# Fitting a nanobody to an MmcQ family protein

This site on an MmcQ family protein poses a mixed chemical problem. Built mostly from loops, it sets aromatic rings among histidines, lysines and exposed backbone. A binder must cover the greasy surfaces while offering partners to the polar groups that it shields from water.

Target sequence: MSTIEDTVFARKRFLIGNLEPFGFVKGETCYTLTSDFMDGEFEAVLSVYDDGSYSGMVIDKMNDEEYAPLRFESFKGSYVSSVRSAYTEFLEWVAKGCCVDVLFASDQANRLTDHIFMQYEIKPDFPFGQSQYQNYGTFRHAENGKWFALVMNVKWHALLKNGCEDTIDIVNLKIKPNMSLSLCSNVGIYPAYHMNHKNWISVVLDDTLNDNEVFHLLEDSYSLTR

Starting nanobody (VHH): DVQLVESGGGLVQAGGSLRLSCAASGFTFEWYPMYWGRQAPGKGREWVSDIDEVGSDTYYASSVKGRFTISRDNAKNTLYLQMNNLKPEDTALYYCVKLDLENQTRPVYVWGQGTQVTVSS

The two are predicted to dock like this:
């Protein structure tokens, strides 16, 4: 399950040089920002590490302990929702001052995007109208408008029968007929999400395959979709 | 060829319940997310709900959230919509919808014939 922090920062990257001017205090291992909200009833604590990773906590100041209801979706009362919203506003405020936007959640997806631009001068477009799908990107041939790669953010159980709720970026790529079983025997390659399983695969973009392996599969898809 | 056949509509009083079904054929049902849409008299088509291919992630339009429940049975190739606490504004032709990405130029939505739901006051 994605945390509130993961949701806010999914397509953001911290600019480390912006942290101290924004109000973060540098420690030995990370930068920390503390801020009160809801009339001082709660304290947000956000840590950002040198590698750009982060962790957050909301402290209930009356009890001097973490406000646990925030972490459980089963708690849906109006008060818990107000705390969740206020914390989200704090995190969005930090993102506005300390982050740059990226197109996709995974670093490998963003490297793939850069590769496609360097090789073909093609930028993605985002043709889906539903809000939960608006970040799904397509890469299209200039000459016929057909996509040769589709980048989506999905939950693991979309790819594996007993997969978890954590999300992953994937790229759908066209393959030669009858290669599906061979390719899907490799870790990180699965039957295609939302497309037929005979002509398409889904490749996870979490560095399970290295960039050269992904780029080779991309080049095959580019050729097969002309 | 993709076929989507809806059933279970009818006339119901406000506050009542109905369960819609959609029988799917012509594709491997369990590979695809599925959608419900509707069209009220004199209005355009609107999205109502969708569900992932295994049935674990569900999404709802704000107007129906908490009252409608989407589900699927992959062994029966069937999509369901349980509609509770129905209101007159839920009166519409309800459609089962599949997203078709095989076109490769744009997302294409395939709609069934629809089943009529009429909610009397």

Every structure and outcome here is a computed view of the interface, not a laboratory measurement. Residues are numbered sequentially along each chain, without an antibody scheme. Each round alters the best design so far, called the parent, and a change is carried forward only if it improves on that parent.

## Round 1: W31Y

Should the binder carry W31Y, its affinity is predicted to hold steady. In CDR1, Trp31 lies against the target's Asn196 and His197 and hydrogen-bonds to the latter. Tyr31 keeps only the packing against His197, which suggests that the hydrogen bond contributes little.

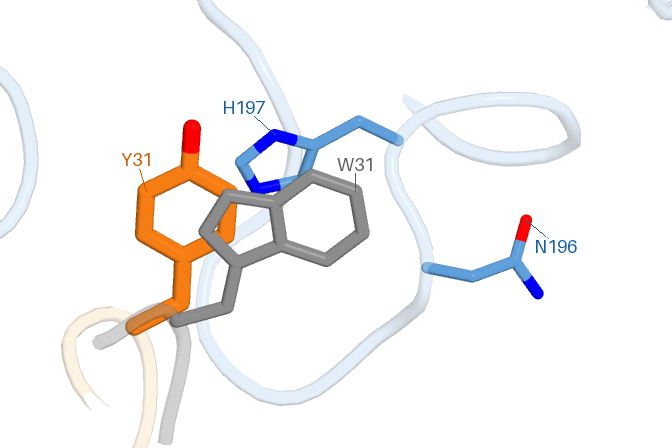
W31Y beside target Asn196 and His197, with the old side chain gray, the new one orange and target residues blue. In every panel, a dashed line is a polar contact in that particular model; some don't hold up in repeat predictions, and the text doesn't count them.

## Round 2: D50L/E53K/Q104L

Versus the parent, the D50L/E53K/Q104L variant is predicted to be the weaker binder. In the parent's CDR2, Asp50 hydrogen-bonds to target Gln132 and Glu53 rests on target Tyr193, while Gln104 in CDR3 bonds to the backbone of target Trp147. The changes strip polar groups and reverse a charge, but the variant cannot be placed reliably, and no single change can be blamed.

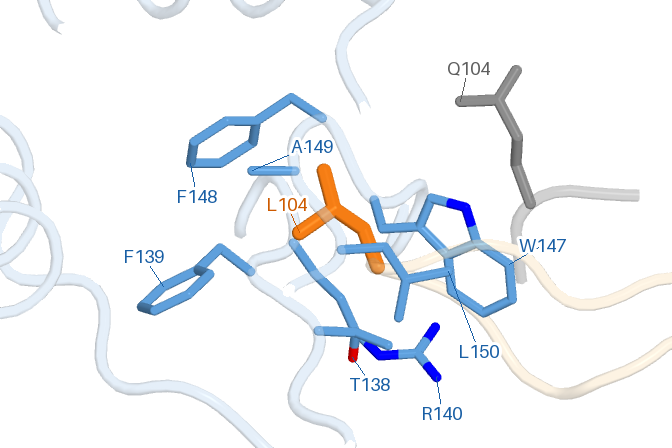
Q104L near target Arg140, Trp147 and Leu150, with the variant laid onto the parent's pose.

## Round 3: E53L/D57L/L101E

The E53L/D57L/L101E variant is modelled as associating less readily than the parent. Besides replacing Glu53, it removes the CDR2 salt bridge from Asp57 to target Lys155. It also puts a charge where CDR3's Leu101 nestles among target Phe128, Trp147, His194 and Met195. Burying a carboxylate there is plausibly costly, though the pose is uncertain and the changes are not separated.

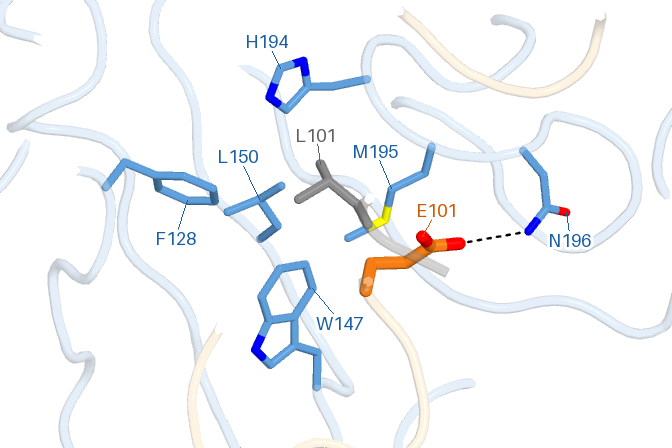
L101E among target Phe128, Trp147, His194 and Met195.

## Round 4: Y32E

With Y32E, the binder is expected to bind about as tightly. Tyr32 in CDR1 covers target His194 and Met195 and hydrogen-bonds to the backbone of Asn196, whereas Glu32 bonds to His194. The binder's Trp31 loses some of its hold, but new contacts elsewhere, including a bond from Ser56 to target Glu165, may compensate.

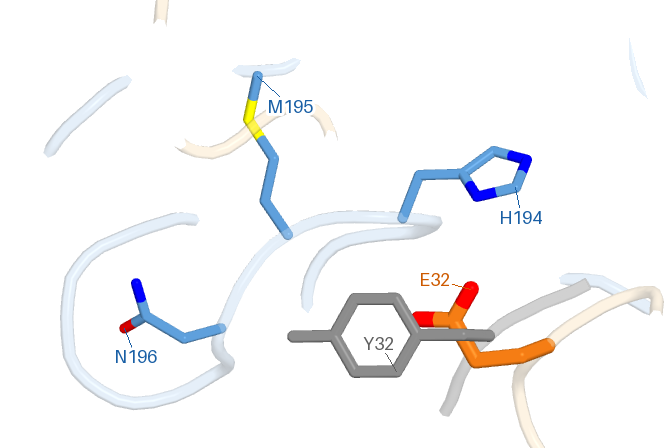
Y32E with target His194, Met195 and Asn196.

## Round 5: Y32I

The Y32I variant should, by prediction, bind about as well as the parent. Ile32 touches only target His194. Again the binder's Trp31 loses contacts while its Ser56 gains the bond to target Glu165. Since both an acid and a branched hydrocarbon are tolerated, the ring at position 32 appears dispensable.

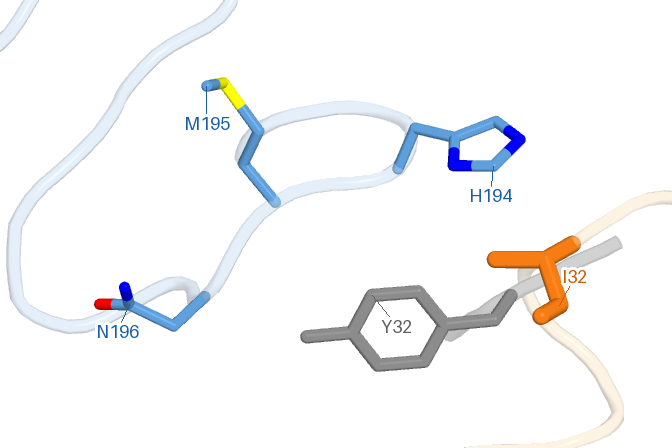
Y32I with target His194, Met195 and Asn196.

## Round 6: E102H

Should the binder carry E102H, its predicted affinity falls. Glu102 in CDR3 lies along target Met195 and hydrogen-bonds to the backbone of Asn196. A bulky, mostly neutral imidazole may be unable to reproduce that bond, although the variant gives no dependable structure to confirm this.

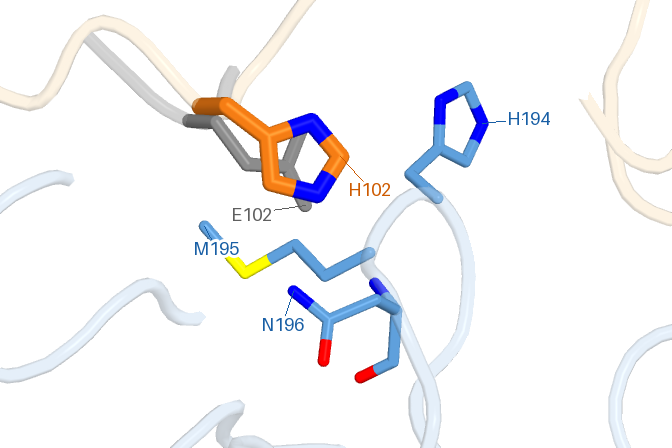
E102H with target His194, Met195 and Asn196.

## Round 7: Q104L

Versus the parent, Q104L is predicted to give an equally good binder. Like glutamine, Leu104 sits against target Lys146, Trp147 and Trp200 and pairs backbone to backbone with Trp147. The side-chain bond to Trp147 disappears, as does the bond from binder Trp31 to target His197. Packing and main-chain pairing seem sufficient here, so Q104L alone does not account for round 2.

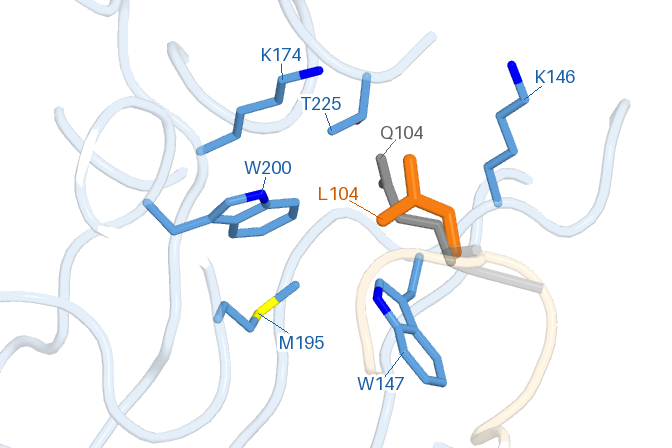
Q104L with target Lys146, Trp147, Lys174 and Trp200.

## Round 8: E102L

The E102L variant is computed to associate less readily than the parent. Leucine could in principle pack against target Met195, but its side chain cannot bond to the Asn196 backbone as Glu102 does. No trustworthy pose emerges. Taken with E102H, this suggests that the position needs a well-placed hydrogen-bond acceptor, perhaps a carboxylate.

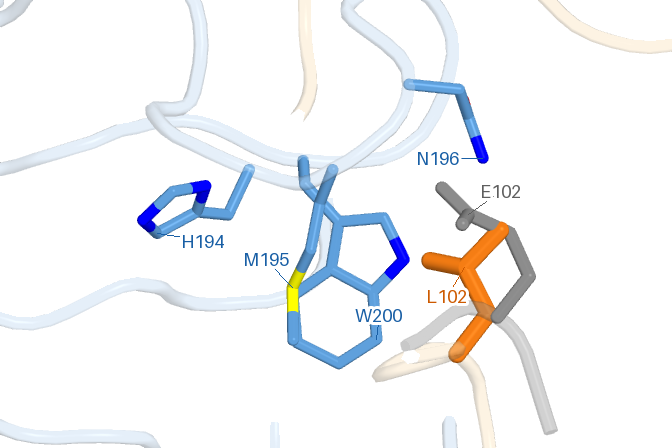
E102L with target His194, Met195, Asn196 and Trp200.

## Round 9: S56N

With S56N, the binder is expected to bind about as tightly. Ser56 in CDR2 hydrogen-bonds to target His157, while Asn56 finds no lasting partner. The binder's neighbouring Asp57 picks up a bond to His157, which may offset the loss.

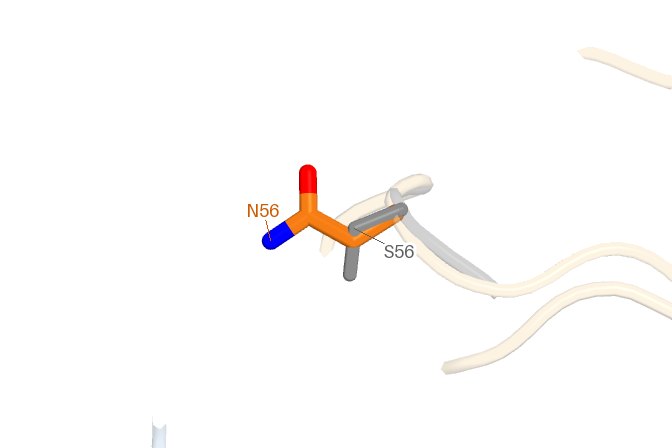
S56N with the parent laid onto the new pose and no target residue near enough to draw.

## Round 10: R106G

The R106G variant is predicted to bind as well as the parent. Arg106 in CDR3 only grazes target Arg140 and Trp147, and glycine makes no persistent contact, so there is apparently little to lose. Nearby, binder Pro107 slips off target Trp147, while Glu102 gains packing against target Asn196. The starting design remains the parent.

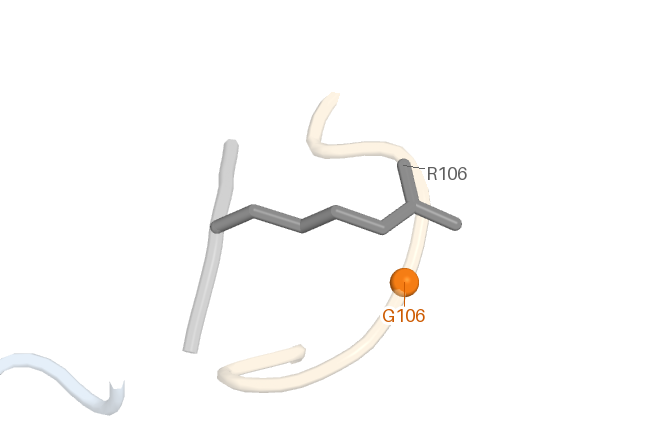
R106G with the parent laid onto the new pose and no target residue near enough to draw.

## Round 11: E53N/S56T/E102D

Should the binder carry E53N/S56T/E102D, its affinity is predicted to rise. Asn53 keeps the contact with target Tyr193 and adds a hydrogen bond to the backbone of Ala158. Thr56 preserves the bond to target His157, which binder Asp57 now also engages. The shorter Asp102 gives up target Met195 but retains the Asn196 backbone bond, and also packs against that residue and bonds to its side chain.

Better polar pairing is a likely cause, but this round cannot divide the credit. All three changes pass into the new parent.

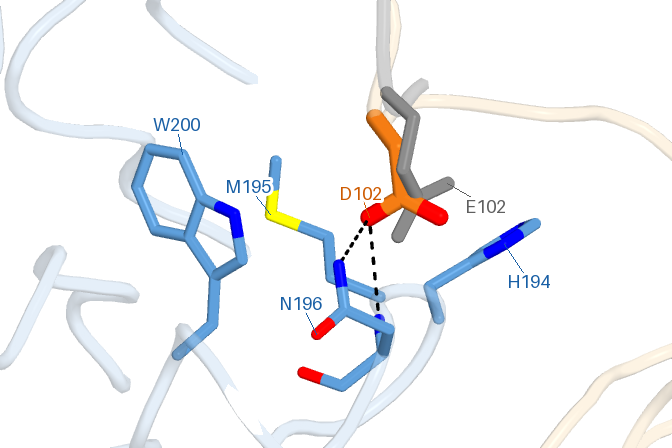
E102D with target His194, Met195, Asn196 and Trp200.

## Round 12: D57E

Versus the parent, the D57E variant is modelled as an equally good binder. Glu57 keeps the salt bridge to target Lys155 and the bond to His157, and adds packing against His157. Like aspartate, it sits near the negative charge of target Glu165. Lengthening the acid seems to leave the balance unchanged.

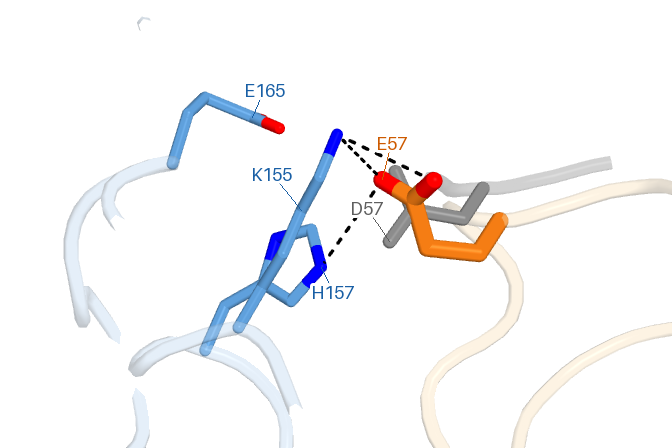
D57E with target Lys155, His157 and Glu165.

## Round 13: V54T

The V54T variant is predicted to associate as readily as the parent. Val54 in CDR2 leans on target His157, which the similarly shaped but more polar threonine only brushes. This particular contact appears to matter little, and valine stays.

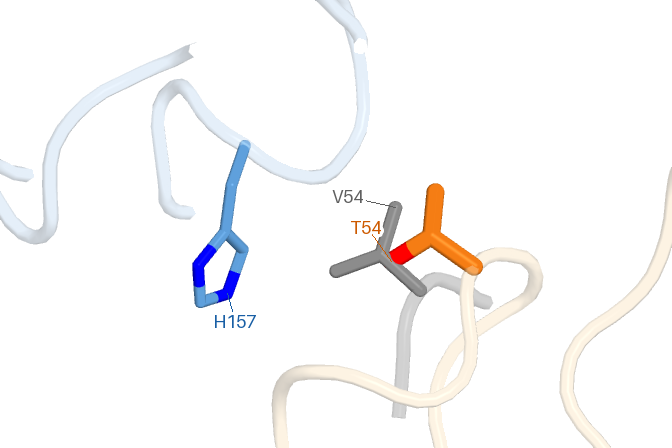
V54T beside target His157.

## Round 14: T56L

With T56L, the binder is expected to bind more tightly. Thr56 hydrogen-bonds to target His157, whereas Leu56 packs against it. Histidine offers a flat ring as well as polar nitrogens, and covering it may be worth more than a bond that water could equally supply. Leu56 joins the parent.

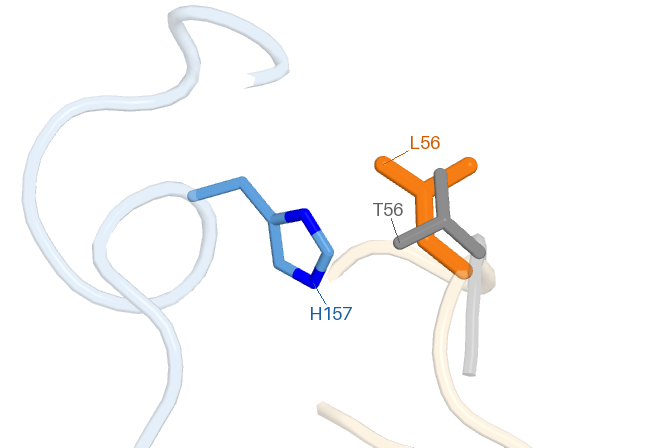
T56L beside target His157.

## Round 15: D57S

The D57S variant should, by prediction, bind more tightly than the parent. Ser57 keeps the hydrogen bond to target His157 but gives up aspartate's packing and salt bridge with Lys155. Elsewhere, binder Tyr35 gains a bond to target His194. The local contacts do not explain the gain by themselves, though a neutral hydroxyl may cost less to pull out of water than a carboxylate. Ser57 is carried forward.

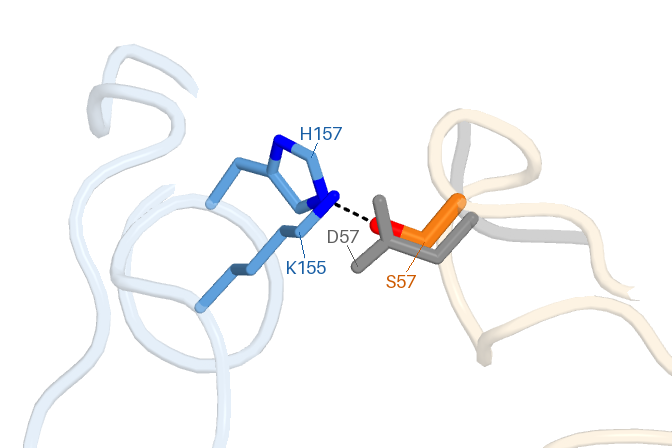
D57S with target Lys155 and His157.

## Round 16: N53E

Should the binder carry N53E, its predicted affinity falls steeply. Glu53 still touches target Tyr193 but loses asparagine's packing and backbone bond with Ala158. Binder Asp50 also lets go of target Tyr133, and Val54 of target His157, although Tyr35 gains a bond to Tyr133.

Asparagine's amide can donate a hydrogen bond, while the longer, charged glutamate cannot and may unsettle CDR2. This single reversal supports a role for Asn53 in round 11, albeit in a different background. The parent keeps Asn53.

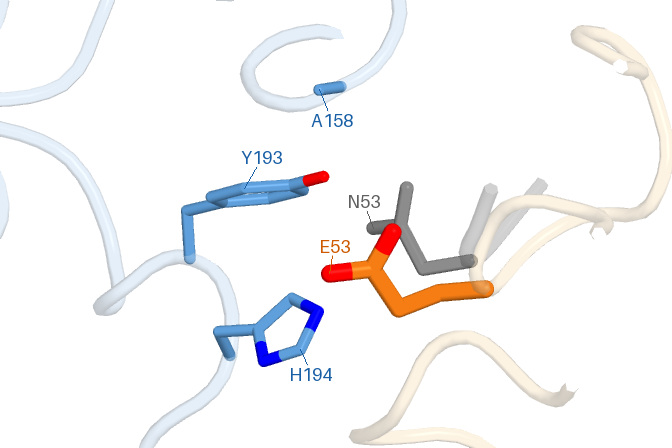
N53E with target Ala158, Tyr193 and His194.

## The resulting design: E53N/S56L/D57S/E102D

The best design is the one from round 15. It is predicted to bind far better than the start, and its interface is modelled with moderate confidence.

Final sequence: DVQLVESGGGLVQAGGSLRLSCAASGFTFEWYPMYWGRQAPGKGREWVSDIDNVGLSTYYASSVKGRFTISRDNAKNTLYLQMNNLKPEDTALYYCVKLDLDNQTRPVYVWGQGTQVTVSS

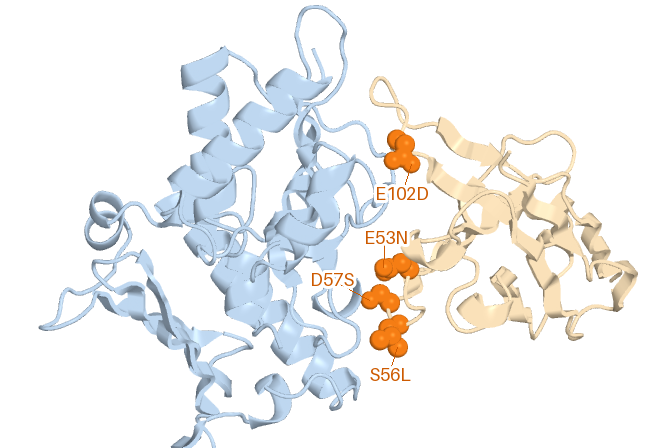
The whole final complex, with the target pale blue, the binder pale orange and side chains that differ from the start as orange spheres.

## What this target wants from a binder

In CDR2, the predictions favor neutral side chains fitted around target His157 and Ala158. The clearest preference is for asparagine at binder position 53, where it reaches the target backbone. Position 56 does best with leucine against the histidine, and position 57 with a small hydroxyl, even at the price of a salt bridge.

In CDR3, they favor an acid at position 102, facing target Asn196. Leu101 fills a largely aromatic patch and is probably best kept hydrophobic, although it is never changed alone. Position 104 accepts glutamine or leucine, both of which preserve the packing and backbone pairing with target Trp147.

Binder positions 31, 32, 54 and 106 tolerate the substitutions tried. The predictions argue against glutamate at 53 and against histidine or leucine at 102. More tentatively, since the evidence comes from combined changes, they also discourage placing a charge at 101 or removing the polar group at 50.